# Nanobody design against MoaE

The target was the archaeal molybdenum cofactor biosynthesis protein MoaE.

Target sequence: MIRVTKNDFSVEEELRHLKNPSVGGIVTFVGVVRAESEERLVDSMEIEVYPEMAEKQLQIIRGEAIKKFSVEEILIVHRYGDLMVGDNIVLIAVSARHRDSAFDACRYVIDELKKRVPIWKKEHTPTGACWVEVGRPDEN

Starting nanobody, numbered sequentially along the chain: QVQLQESGGGLVQAGGSLRLSCAASGSSSSINYGTWYRQAPGKQREWVATMNSESRAAYASSVEGRFTLSRDNAKNTVYLQMNSLKPEDTAVYYCNLPIRGEEYWGQGTQVTVSS

Modelled complex:
Amino acid sequence: MIRVTKNDFSVEEELRHLKNPSVGGIVTFVGVVRAESEERLVDSMEIEVYPEMAEKQLQIIRGEAIKKFSVEEILIVHRYGDLMVGDNIVLIAVSARHRDSAFDACRYVIDELKKRVPIWKKEHTPTGACWVEVGRPDEN
Amino acid sequence: QVQLQESGGGLVQAGGSLRLSCAASGSSSSINYGTWYRQAPGKQREWVATMNSESRAAYASSVEGRFTLSRDNAKNTVYLQMNSLKPEDTAVYYCNLPIRGEEYWGQGTQVTVSS
Repeated sequence: MIRVTKNDFSVEEELRHLKNPSVGGIVTFVGVVRAESEERLVDSMEIEVYPEMAEKQLQIIRGEAIKKFSVEEILIVHRYGDLMVGDNIVLIAVSARHRDSAFDACRYVIDELKKRVPIWKKEHTPTGACWVEVGRPDEN
Repeated sequence: QVQLQESGGGLVQAGGSLRLSCAASGSSSSINYGTWYRQAPGKQREWVATMNSESRAAYASSVEGRFTLSRDNAKNTVYLQMNSLKPEDTAVYYCNLPIRGEEYWGQGTQVTVSS
């Protein structure tokens, strides 16, 4: 399940989509807007995506991860638009019978997202706005 | 009707450069996003680079620092400058542009990098 949206989301509500009797574990990654980026203080963030292309790339990555790790379901919600410090940017949630598969798939999805999905971020700081260079290592 | 014309592919030695062009005809609409993909023999098509409406580019990690996107809105053309080419860059390169809410694809242009 893939959603690229301006709308805020609830991690708890999204995880309800993954509940079923065969699931033994759910692994999540939640990327959030940090107050500090590369030694700058961040007030807010603007995120741009090409929504149709981002959704297509995420569907490919999801399909690869399901095949490779044999997990039950992968949920990806990615926001764009204007975000504040502490806001959720992305949720990746993987449900599986076994925890090792869920961890491996979750790691695969976030790593491939960062390599293959074009996302432009503009950080607003007290001194002005700065576009984040695409391709830099990022903890989100 | 809208048509995409890709050009600039060819054979080049490792370390060399090529410039690909993707020209759109049949529309006066501005290009909001311009994307290049590539497909090597026996591999899935992979994303290379995308330019947004503010002319900011995003690159796949495999090409960052070597490839540069640009555009000329007066000619409705997106360019991919490929420097420091490696044999692993050998592929058919495809241009993909959304115009008036519909996606258009070029026919592909072959790039071959010899060692």

All structures and binding outcomes here are predictions, with no affinity experiments behind them.

## T50→E

Relative to the parent, the starting nanobody, T50→E was predicted to be very detrimental to binding. This CDR2 threonine had rested against the target's P118 and W120, whereas the mutant could not be placed reliably. A longer, charged side chain probably suited that nonpolar surface poorly.

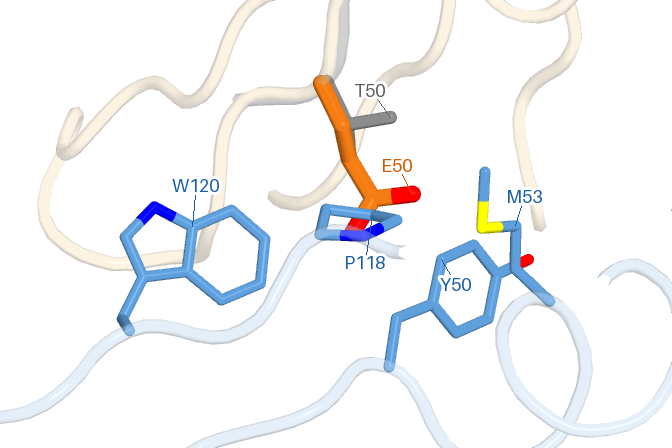
T50→E overlaid on the parent's pose, with the old side chain gray, the new one orange and target Y50, M53, P118 and W120 blue. Here and below, any dashes link polar atoms that lie close in one sampled model; a bond that most other predictions lack is treated as absent in the text.

## E54→I

E54→I gave predicted affinity on a par with the parent, which was kept. In CDR2, glutamate had only grazed target W131, and isoleucine packed against it. Binder A58 meanwhile lost contact with target V134, perhaps offsetting any benefit.

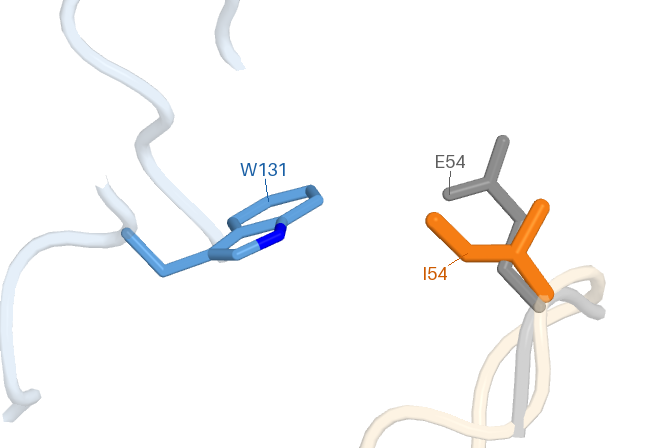
E54→I beside target W131.

## T35→I, E54→V and P98→L

Upon T35→I, E54→V and P98→L, the complex was predicted to form more readily, and this mutant became the parent. In CDR1, I35 reached target Y50, where threonine had made no lasting contact. In CDR3, L98 lay against the same tyrosine, as proline had, while V54 lost the faint contact with target W131. Extra hydrophobic packing around the tyrosine plausibly helped, though no change could be credited individually.

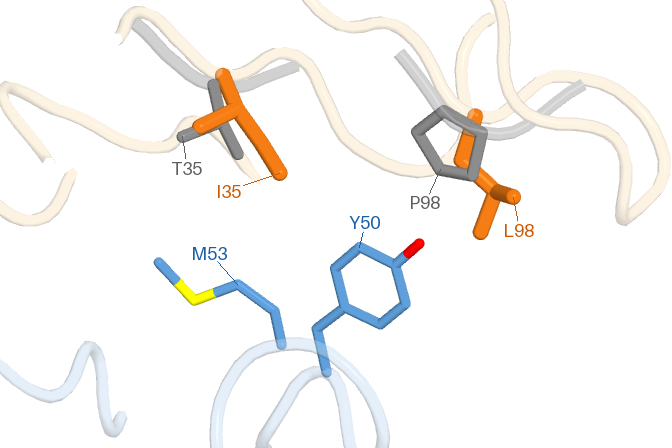
T35→I and P98→L with target Y50 and M53.

## L98→W

With L98→W, the binder was predicted to bind far less avidly. Leucine had fitted against target Y50, but tryptophan left the binding mode uncertain. Its large, rigid ring may have crowded a site that accommodated proline and leucine.

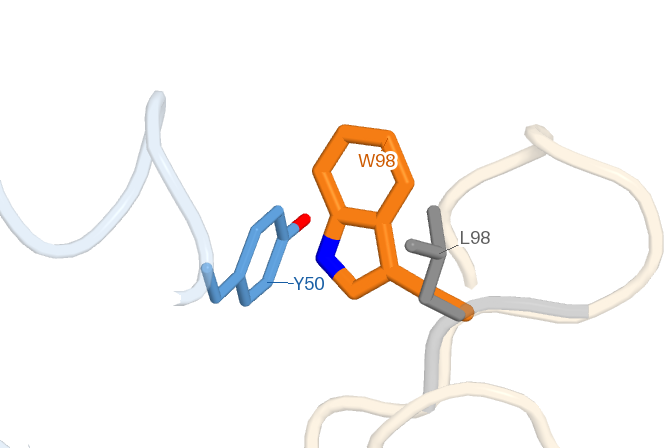
L98→W overlaid on the parent's pose near target Y50.

## A57→M

A57→M was expected to be strongly detrimental compared with the parent. The CDR2 alanine had only brushed target W120, yet the mutant had no dependable pose. So slight a contact did not explain the loss, although methionine might have disturbed the loop.

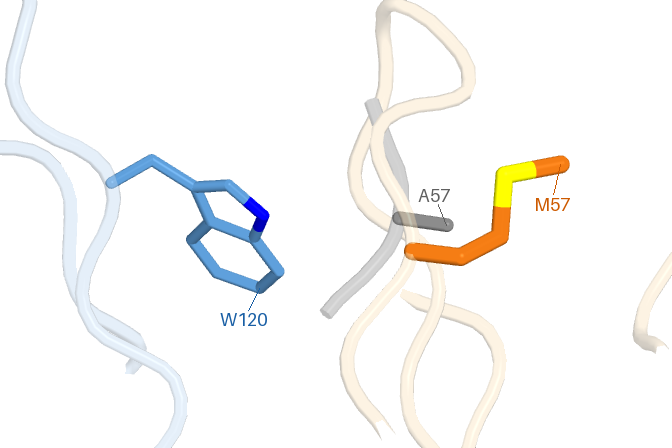
A57→M next to target W120.

## Y33→H, T50→M and A58→T

The mutant with Y33→H, T50→M and A58→T showed a large predicted affinity loss. In the parent, Y33 of CDR1 hydrogen-bonded to target E48 and the backbone of target V49, and its ring contacted target Y50 and W120. Binder T50 and A58 both covered target P118 and W120.

No convincing complex emerged. Histidine may have been too short for the tyrosine's bonds, or the other replacements too bulky, but their effects could not be separated.

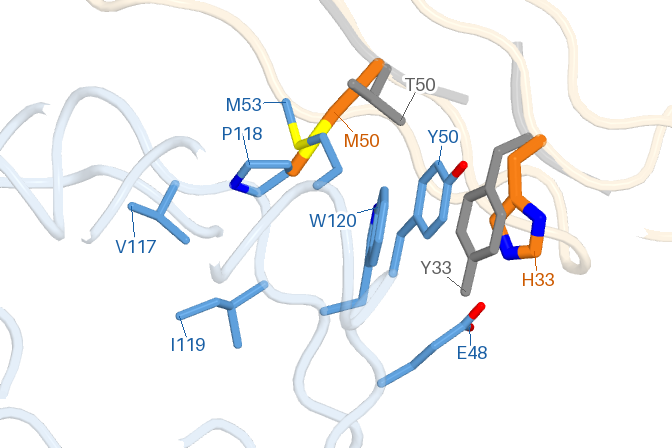
Y33→H and T50→M overlaid on the parent's pose, with target E48, Y50, M53, P118 and W120 among the surrounding residues.

## Y33→A

Upon Y33→A, the modelled complex formed much less readily. Alanine removed both the hydroxyl that could bond to target E48 and V49 and the ring that met target Y50 and W120. This change alone left the binder without a well-defined position, suggesting that the tyrosine was an anchor.

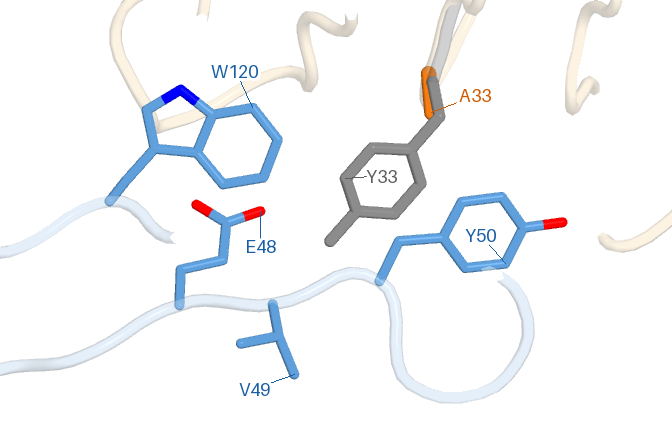
Y33→A overlaid on the parent's pose, facing target E48, V49, Y50 and W120.

## Y33→N, A57→M and E103→Y

With Y33→N, A57→M and E103→Y, the binder was expected to bind far less avidly, and its placement became unreliable. Asparagine lacked the reach and ring of binder Y33, and the CDR3 change replaced a glutamate that hydrogen-bonded to target Y50. Since A57→M had been damaging alone, the separate costs of the other changes remained unknown.

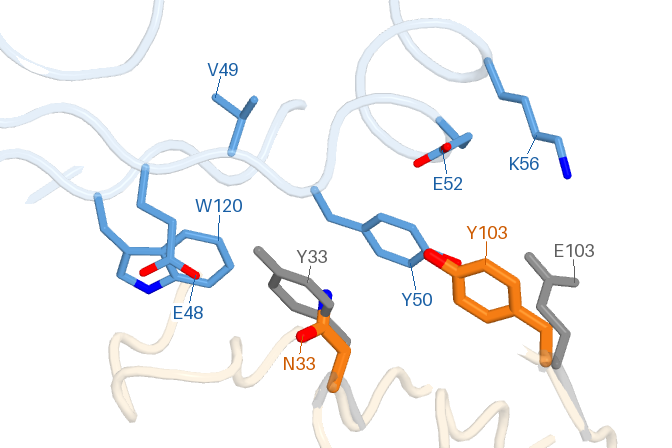
Y33→N and E103→Y overlaid on the parent's pose, near target E48, V49, Y50, E52, K56 and W120.

## T50→Q

T50→Q was predicted to be highly detrimental to binding. Threonine's fit against target P118 and W120 gave way to an unresolved binding mode. Glutamine resembles glutamate but is neutral, so length or polarity, rather than charge alone, seemed to be the problem here.

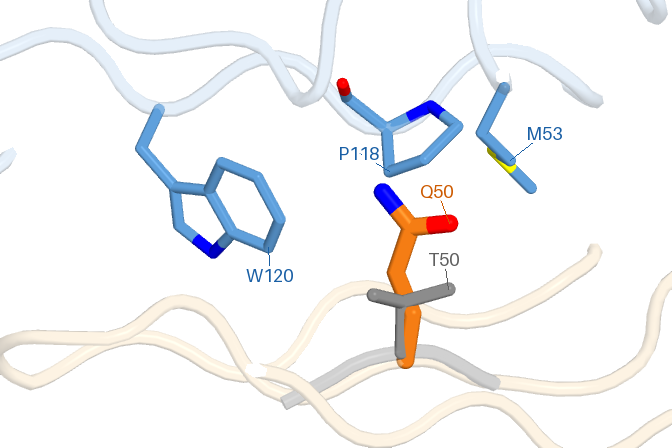
T50→Q overlaid on the parent's pose beside target M53, P118 and W120.

## S28→I

S28→I brought a predicted affinity gain and was carried forward. Neither serine nor isoleucine at this CDR1 position made lasting contact with the target. Binder Y33 did gain packing against target E48, so an indirect effect on the loop was possible, but the contacts gave no firm explanation.

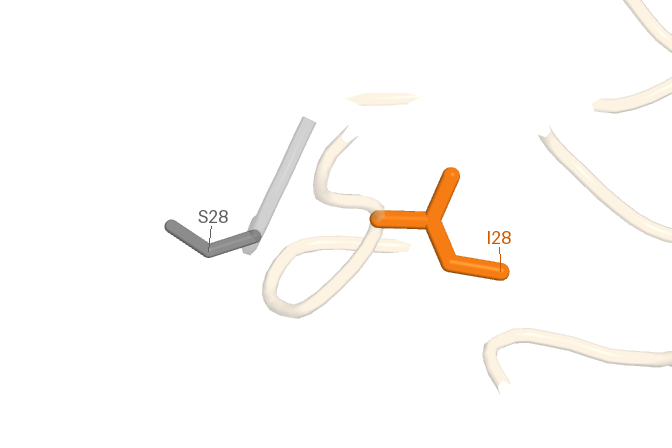
S28→I with the previous binder overlaid on the new pose and no target residue near enough to draw.

## Y33→Q

Upon Y33→Q, the complex was computed to form far less readily than with the new parent. Tyrosine had packed against target E48, Y50 and W120 while hydrogen-bonding to E48 and the V49 backbone. Glutamine can also form hydrogen bonds, yet gave no credible pose, implying that the ring's shape and reach mattered too.

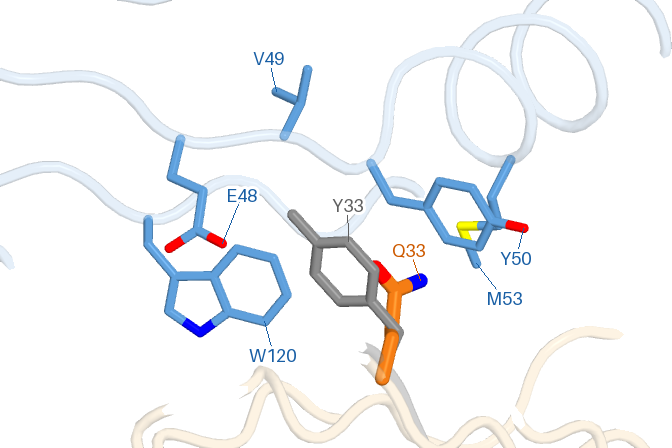
Y33→Q overlaid on the parent's pose, with target E48, V49, Y50, M53 and W120.

## Y33→L, R56→K and Y59→F

With Y33→L, R56→K and Y59→F, the binder was expected to bind much less avidly. In the parent's CDR2, R56 lay against target W131 and Y59 just skimmed target K115. The mutant could not be positioned with confidence. Leucine could not supply the side-chain hydrogen bonds of binder Y33, which made it a likely cause, though the CDR2 changes may have contributed.

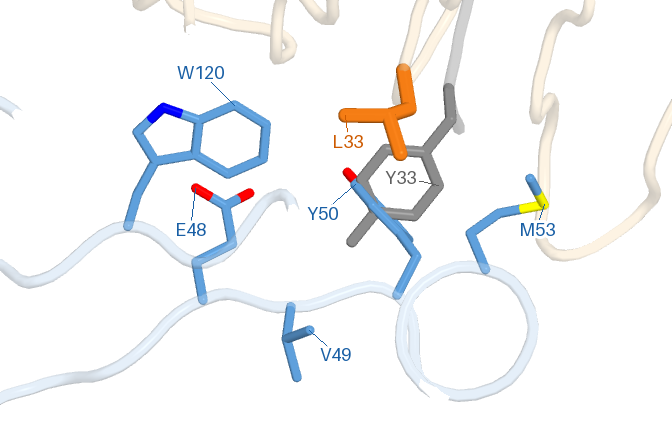
Y33→L among target E48, V49, Y50, M53 and W120.

## R56→F

R56→F was computed to be very detrimental relative to the parent. The complex still took shape, and phenylalanine contacted target W131 as arginine had. Binder A58 regained target V134, while binder Y33 lost its packing against target E48. These small shifts hardly accounted for so large a drop. Arginine's long, flexible side chain and positive charge may have suited the tryptophan's ring better.

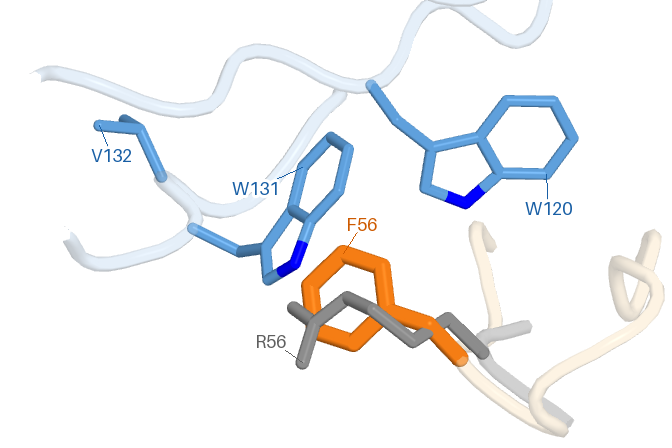
R56→F with target W120, W131 and V132.

## Y33→D, T50→Y and L98→V

Y33→D, T50→Y and L98→V together gave a steep predicted affinity loss, with no trustworthy pose. Aspartate may have been repelled by target E48, the former partner of binder Y33. Tyrosine at binder position 50 may have been too large for target P118 and W120, and valine too short to pack well against target Y50. Any of these could have contributed.

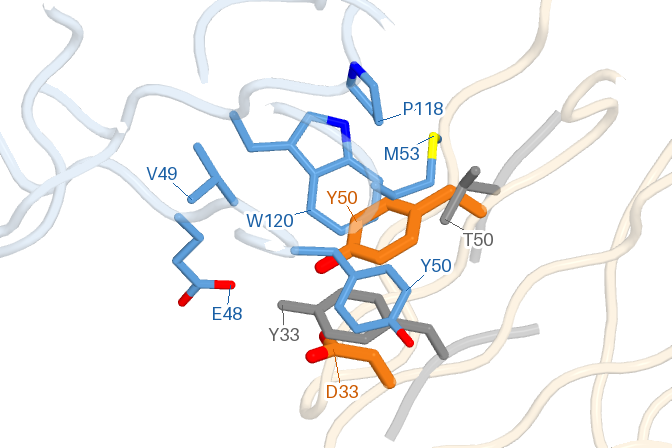
Y33→D and T50→Y near target E48, V49, Y50, M53, P118 and W120.

## T50→V, R56→L and Y59→W

Upon T50→V, R56→L and Y59→W, the complex was predicted to form less readily. Valine, close to threonine in shape, preserved the contacts with target P118 and W120. Binder L56 touched target W120 as well as W131, and binder W59 grazed target R116 instead of K115.

In the framework, W47 gained contact with target Q57, but S61 lost its packing and backbone hydrogen bond with target K115. That loss may have outweighed the added contacts, though it could not be traced to one change.

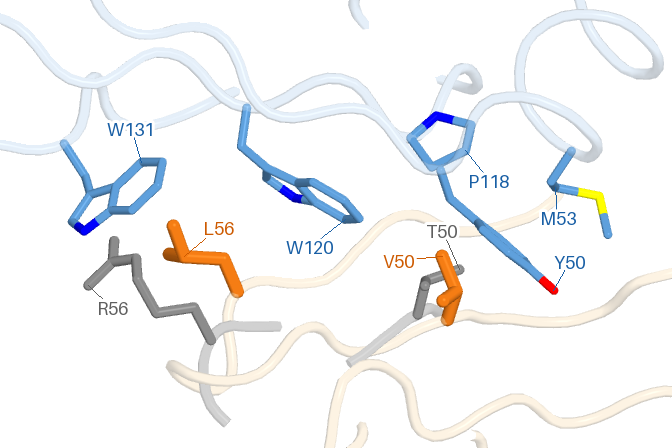
T50→V and R56→L with target Y50, M53, P118, W120 and W131.

## V54→E

With V54→E, the binder was predicted to bind more avidly, and this mutant replaced the parent. Valine had made no lasting target contact, and the restored glutamate only grazed target W131. Contacts explained little of the gain, though a charged residue may suit this apparently exposed position.

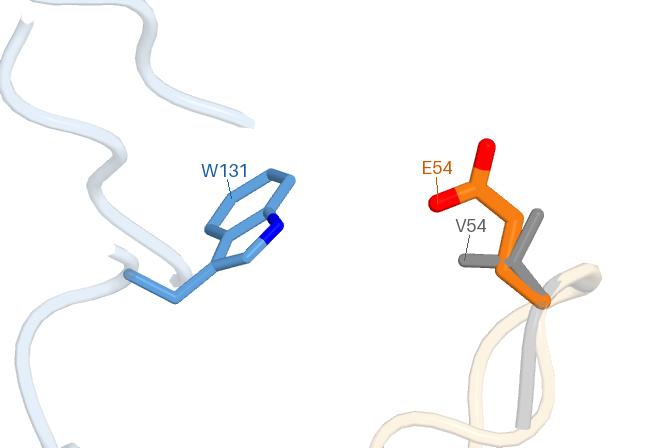
V54→E beside target W131.

## Final design

The best design carried S28→I, T35→I and P98→L, with position 54 back to glutamate. It was predicted to bind far better than the starting nanobody, although its modelled interface was only moderately certain.

Final sequence: QVQLQESGGGLVQAGGSLRLSCAASGSISSINYGIWYRQAPGKQREWVATMNSESRAAYASSVEGRFTLSRDNAKNTVYLQMNSLKPEDTAVYYCNLLIRGEEYWGQGTQVTVSS

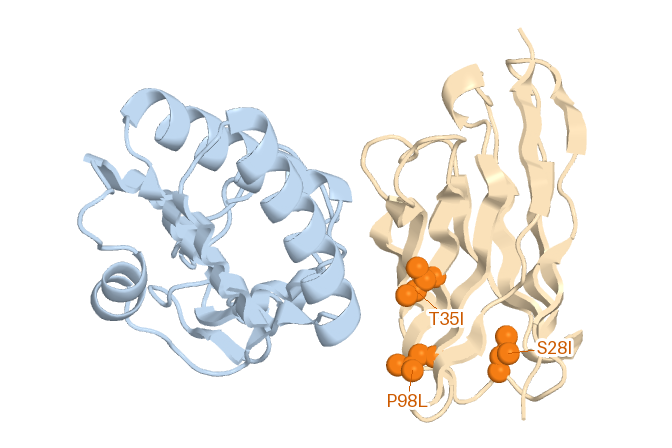
The final complex, with the target pale blue, the binder pale orange and side chains differing from the start as orange spheres.

## What the target wants from a binder

The predictions favored tyrosine at binder position 33, combining hydrogen bonds to target E48 and the V49 backbone with packing on target Y50 and W120. Medium-sized aliphatic residues, I35 and L98, added cover for target Y50. The compact T50 and A58 fitted against target P118 and W120, and arginine was preferred at binder position 56, lying on target W131 with its backbone bonded to W120. Binder I28 and E54 were favored for less clear reasons.

Other contacts came from positions that were never varied. Binder N52 hydrogen-bonded to target E48, W47 covered target M53 and R116 through P118, and S61 bonded to the backbone of target K115. Binder E64 sat close to the like-charged target E133, an untested possible liability.

The predictions argued against replacing binder Y33, and against long polar side chains at binder position 50, phenylalanine at 56, methionine at 57 and tryptophan at 98.